# Fitting a minibinder to a bacterial transcription-repair coupling factor

The target is a bacterial protein annotated as a transcription-repair coupling factor, possibly a single domain of it. Its site is a helical surface, which a 94-residue minibinder meets with side chains from its β-strands.

Target: MLVHSVLFWLRPDLSPADRNAFRAGLESLRAAKTVESLYIGCPAPTPDRPVIDRSYAFALTIVFKDVAAHDAYQVDPLHLAFVENHKAKWTRVQIYDAA

Starting binder: GKNEVTLKVTVLNKKTGKSETRTITIKNGQAIDIDAKGKTVVVFYLQVGDRVIIVVFEETDDGEWYSRYFTYKRKEKVKKTYKLPEAEVEIENQ

Every effect here comes from comparing predicted complexes, so structures and outcomes alike are computed rather than measured. Each trial mutates the current lead, the best binder so far, beginning with the starting design.

## Across the face of the sheet

Problem 1. Do Phe57→Asn and Tyr69→Trp favour binding or disfavour it?

Solution. They are predicted to disfavour it strongly. In the current lead, Phe57 on strand 5 lies against target Asn20, Arg23 and Ala24, while Tyr69 on strand 6 covers target Arg30 and Ala31. The variant cannot be placed reliably, so its contacts cannot show which mutation is responsible.

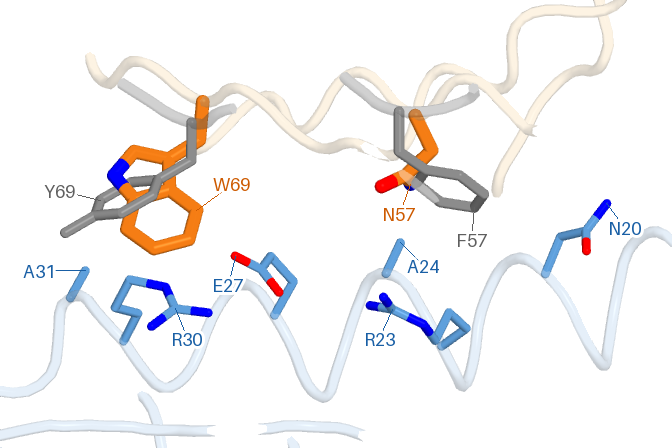
Tyr69→Trp and Phe57→Asn near target Asn20, Arg23, Ala24, Arg30 and Ala31, with old side chains gray, new ones orange and target residues blue. Each close-up shows one of several predicted models, with close polar atoms joined by dashes; a bond that most other predictions lack is treated as absent in the text.

Problem 2. Do Ala31→Met and Arg51→Ala strengthen or weaken the complex?

Solution. They greatly weaken the modelled complex. Binder Ala31, on strand 3, sits against target Ala21, and Arg51, on strand 5, hydrogen-bonds to the backbone of target Ala31. Methionine may crowd the first contact and an alanine side chain cannot make the second, but the variant's placement is too uncertain to tell.

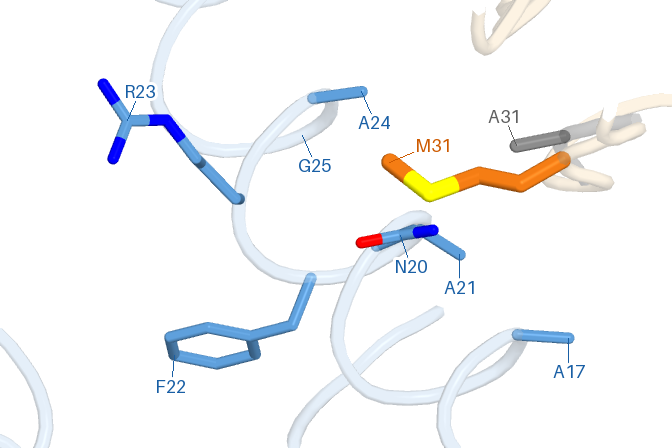
Ala31→Met overlaid on the earlier design's pose, near target Asn20, Ala21 and Ala24.

Problem 3. Phe44→Tyr: good idea or bad idea for binding?

Solution. Good idea: predicted affinity rises sharply. Phe44, on strand 4, rests on target Ala24 and Gly25, small residues that leave room for a ring. Tyrosine keeps both contacts, adds target Ala21 and His86, and hydrogen-bonds to that histidine. Its hydroxyl probably helps anchor the ring between the site's two helical stretches. This variant becomes the current lead.

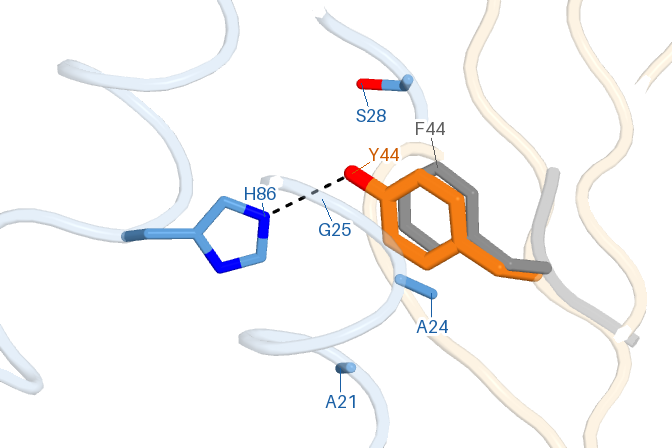
Phe44→Tyr among target Ala21, Ala24, Gly25 and His86.

Problem 4. Do Gln30→Glu and Trp65→Phe undermine what the current lead does well?

Solution. No, predicted binding keeps pace. Position 30, on strand 3, only grazes target Ala21 with either side chain. On strand 6, phenylalanine lies against target Arg23 as tryptophan does, suggesting that a smaller ring suffices. Neither mutation is carried forward.

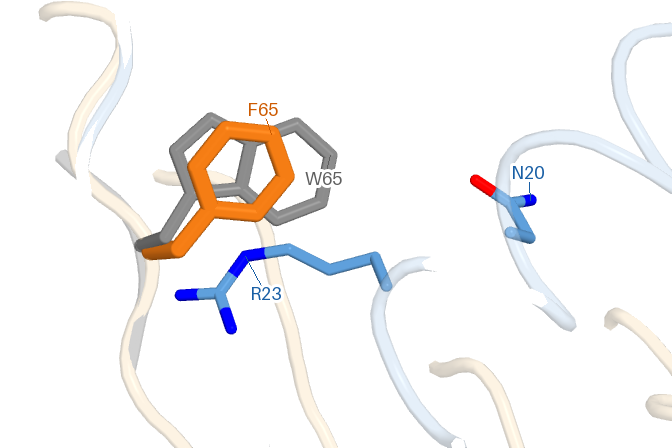
Trp65→Phe beside target Asn20 and Arg23.

Problem 5. Compared with the current lead, does the Val55→Ser version bind better?

Solution. No, predicted binding declines steeply. Val55, on strand 5, nestles against target Ala24, Glu27 and Ser28, whereas the smaller, polar serine finds no stable partner. Binder Tyr44, Phe57 and Ser67 also lose their packing against target His86, Arg23 and Glu27, respectively, so valine seems to help seat its neighbours.

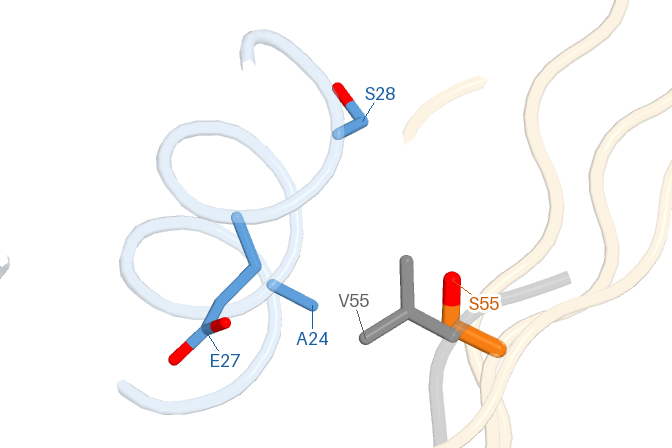
Val55→Ser facing target Ala24, Glu27 and Ser28.

## Around target Asn20 and Leu78

Problem 6. Do Asp33→Asn and Arg51→Tyr favour binding or disfavour it?

Solution. They heavily disfavour it in the prediction. Position 33, on strand 3, keeps its hydrogen bond to target Asn20. Arg51 only brushes target Ala31 and Leu78 in the current lead, and tyrosine makes no lasting contact. Both mutations remove a charge, but the modest contact changes do not explain so large a drop.

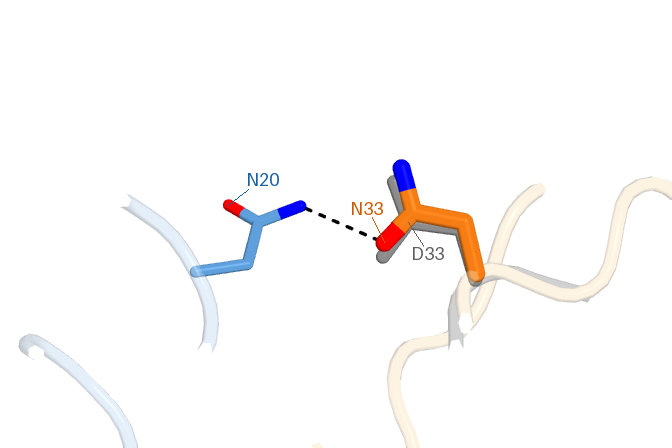
Asp33→Asn beside target Asn20.

Problem 7. Does Asp33→Glu strengthen or weaken the complex?

Solution. It is predicted to do neither. The longer glutamate keeps the charge but gives up the hydrogen bond, merely skimming target Asn20. Binder Ala31 gains contact with that asparagine, perhaps compensating. Asp33 stays.

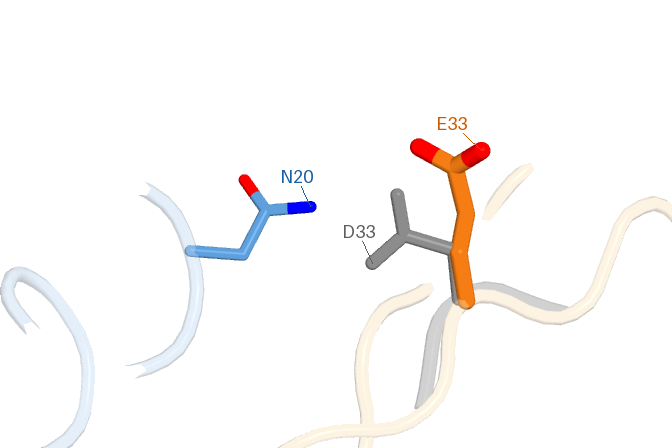
Asp33→Glu beside target Asn20.

Problem 8. Phe57→Leu: good idea or bad idea for binding?

Solution. Neither, really: predicted binding holds steady. Leucine retains target Arg23 and Ala24 but loses target Asn20. Elsewhere, binder Leu46 gains target Ala81, and binder Val55 loses target Glu27. An aromatic ring appears dispensable at position 57, though the current lead is unchanged.

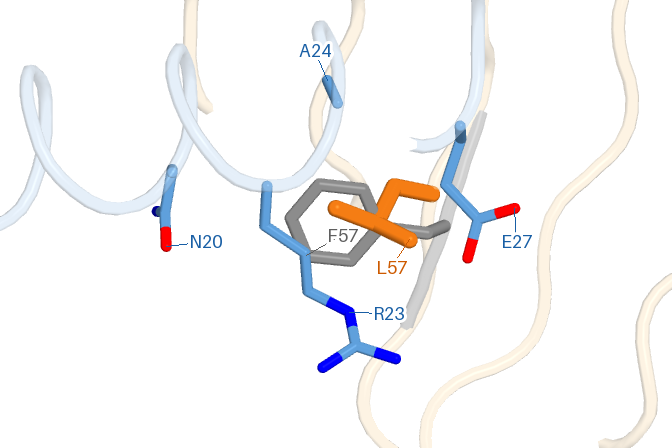
Phe57→Leu near target Asn20, Arg23, Ala24 and Glu27.

Problem 9. Do Leu46→Met and Phe57→Met undermine the current lead's strengths?

Solution. No, they build on them, improving predicted binding. Leu46, on strand 4, only grazes target Ser28, Leu78, Ala81 and Asn85. The longer, flexible methionine settles against a hydrophobic patch of target Leu78, Ala81 and Phe82, while Met57 keeps phenylalanine's partners. The new packing is a plausible cause, but neither mutation is tested alone. Both pass into the current lead.

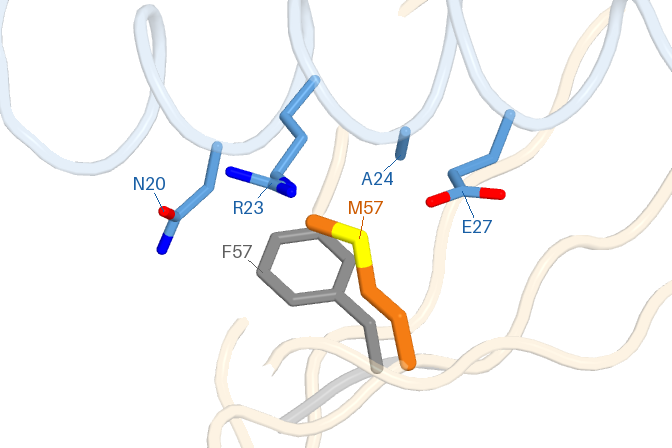
Phe57→Met near target Asn20, Arg23, Ala24 and Glu27.

Problem 10. Against the current lead, do Val42→Tyr and Val48→Leu improve binding?

Solution. No, computed binding falls a long way. Both positions lie on strand 4. Val42 rests on target Asn20, but the bulky tyrosine holds no steady contact, and binder Asp33 loses its hydrogen bond to that residue. Leucine at 48 keeps target Pro77 while trading target Leu78 for Leu80 and Ala81. Either enlargement could spoil the fit.

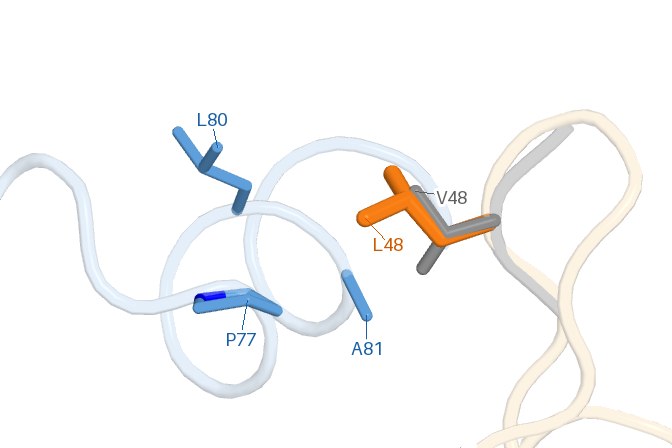
Val48→Leu near target Pro77, Leu80 and Ala81, with the old binder overlaid on the new pose.

## Around target Ala21 and His86

Problem 11. Does Gln30→Val favour binding or disfavour it?

Solution. It is predicted to disfavour it. A polar side chain becomes a branched, nonpolar one, yet both touch target Ala21 only lightly. The contacts leave this decline unexplained.

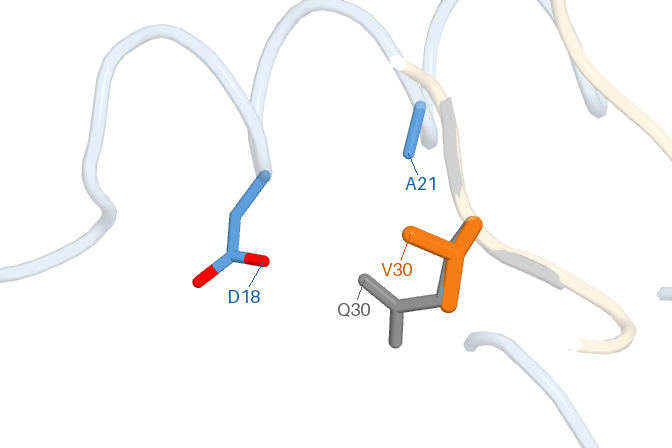
Gln30→Val near target Asp18 and Ala21.

Problem 12. Do Gly29→Leu and Tyr44→Met strengthen or weaken the complex?

Solution. They are expected to weaken it greatly. Gly29, on strand 3, skims target Ala21, Asn85, His86 and Lys89, where leucine may lack room. Methionine at 44 has neither the ring nor the hydroxyl that tyrosine offers target His86. No dependable binding arrangement emerges, so both explanations remain tentative.

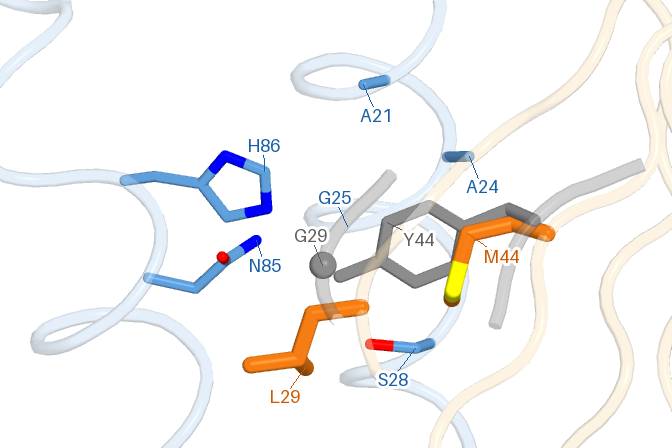
Tyr44→Met and Gly29→Leu near target Ala21, Ala24, Gly25, Asn85 and His86.

Problem 13. Ala31→Thr with Tyr44→Glu: good idea or bad idea?

Solution. Bad idea: predicted binding drops sharply. Threonine adds bulk where alanine meets target Ala21, and glutamate puts a charge in place of the ring covering target Ala24 and Gly25. Either could be costly, but the variant's position is too uncertain to reveal new contacts.

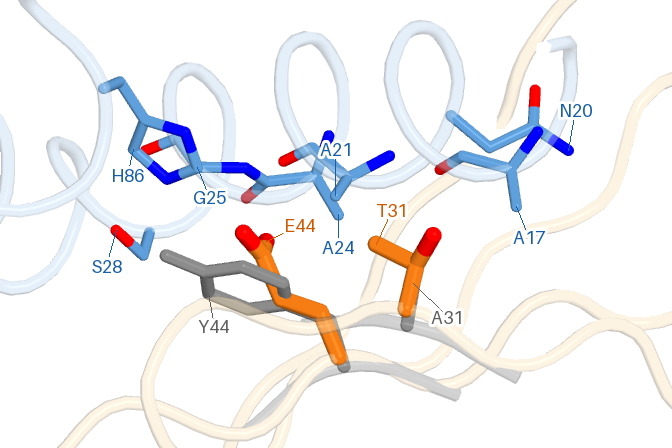
Tyr44→Glu and Ala31→Thr overlaid on the earlier design's pose, near target Ala21, Ala24, Gly25 and His86.

Problem 14. Does Tyr44→Leu undermine what the current lead does well?

Solution. Yes, it severely undermines predicted binding. Leucine keeps only target Ala24, losing target Ala21, Gly25 and His86 along with the hydrogen bond. This trial isolates position 44 and suggests that hydrophobicity alone cannot replace a broad ring with a polar tip.

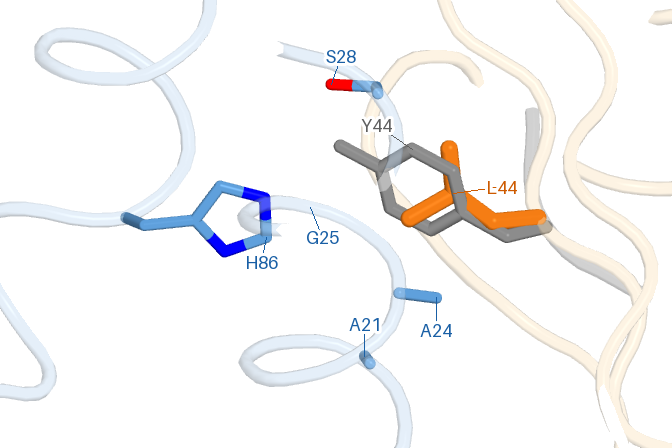
Tyr44→Leu among target Ala21, Ala24, Gly25 and His86.

Problem 15. Compared with the current lead, does the Ala31→Tyr version bind better?

Solution. No, modelled binding is far poorer. Tyrosine reaches beyond target Ala21 to target Asn20 and Ala24, and the binder shifts. Met46 and the Gln47 backbone now engage target Asn85, and Val48 meets target Ala81. However, Asp33 and Val42 lose target Asn20, and Tyr44 loses target Ala21. The large ring probably wedges the sheet out of a better fit.

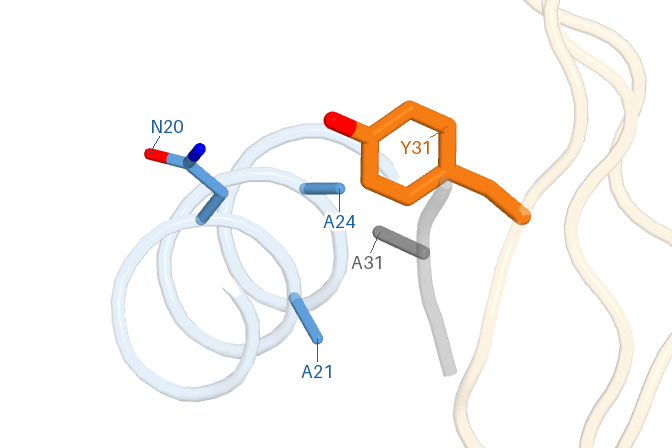
Ala31→Tyr against target Asn20, Ala21 and Ala24.

## Strand 5 and target Glu27

Problem 16. Does Met57→Asp favour binding or disfavour it?

Solution. Neither, the prediction suggests. Methionine lies against target Asn20, Arg23 and Ala24. Aspartate keeps the alanine contact and forms a salt bridge with the arginine, but also approaches the negatively charged target Glu27. Attraction and repulsion may roughly cancel. Met57 stays.

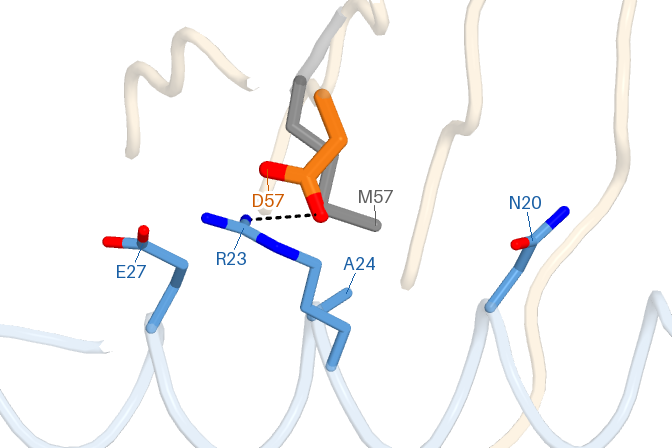
Met57→Asp near target Asn20, Arg23, Ala24 and Glu27.

Problem 17. Does Val55→Phe strengthen or weaken the complex?

Solution. It greatly weakens the predicted complex. Valine touches target Ala24 and Ser28, whereas phenylalanine meets target Ser28 and Ala31. Binder Tyr44 gains target Ser28 and binder Met57 gains target Glu27, but Val42, Tyr44 and Val48 lose target Asn20, Ala21 and Leu78, respectively. Since serine also fares badly, this position seems to need a compact hydrophobic side chain.

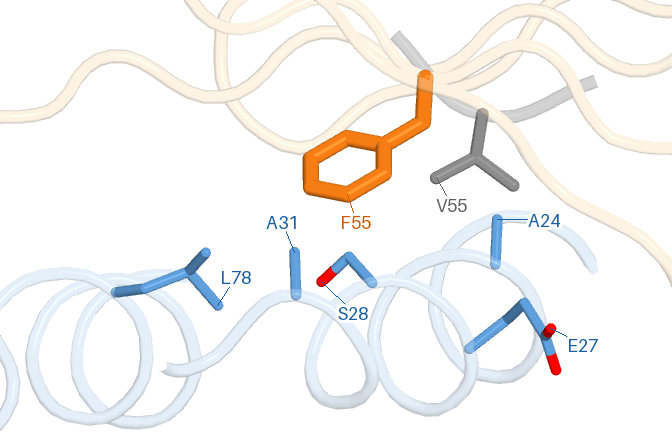
Val55→Phe near target Ala24, Glu27, Ser28, Ala31 and Leu78.

## The whole interface

The best design comes from trial 9. It carries Phe44→Tyr, Leu46→Met and Phe57→Met, and is predicted to bind far better than the start.

Final binder: GKNEVTLKVTVLNKKTGKSETRTITIKNGQAIDIDAKGKTVVVYYMQVGDRVIIVVMEETDDGEWYSRYFTYKRKEKVKKTYKLPEAEVEIENQ

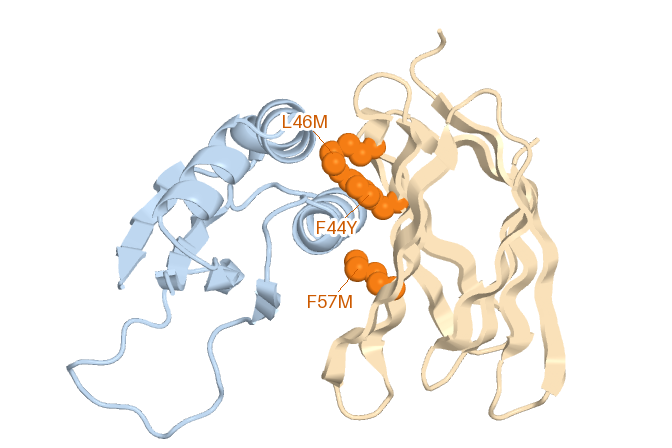
The final complex, with the target pale blue, the binder pale orange and side chains that differ from the start as orange spheres.

The predictions favour a sheet that spans both helical stretches of the site. The clearest preference is tyrosine at binder position 44, covering target Ala21, Ala24 and Gly25 and hydrogen-bonding to target His86. Compact, nonpolar residues suit positions 31 and 55. Methionine at 46 appears to suit the patch of target Leu78, Ala81 and Phe82, and valines appear to suit 42 and 48, although those conclusions rest on paired mutations.

Around this core, binder Asn28, Asp33 and Ser67 hydrogen-bond to target Asn85, Asn20 and Glu27, respectively, while the rings of binder Trp65 and Tyr69 lie against target Arg23 and Arg30. Position 33 tolerates either acidic residue, and 57 accepts aromatic, aliphatic or acidic side chains.

The predictions argue against replacing Tyr44, putting valine at 30, shrinking Val55 to serine, or placing large rings at 31 or 55, where new contacts come at the cost of established ones.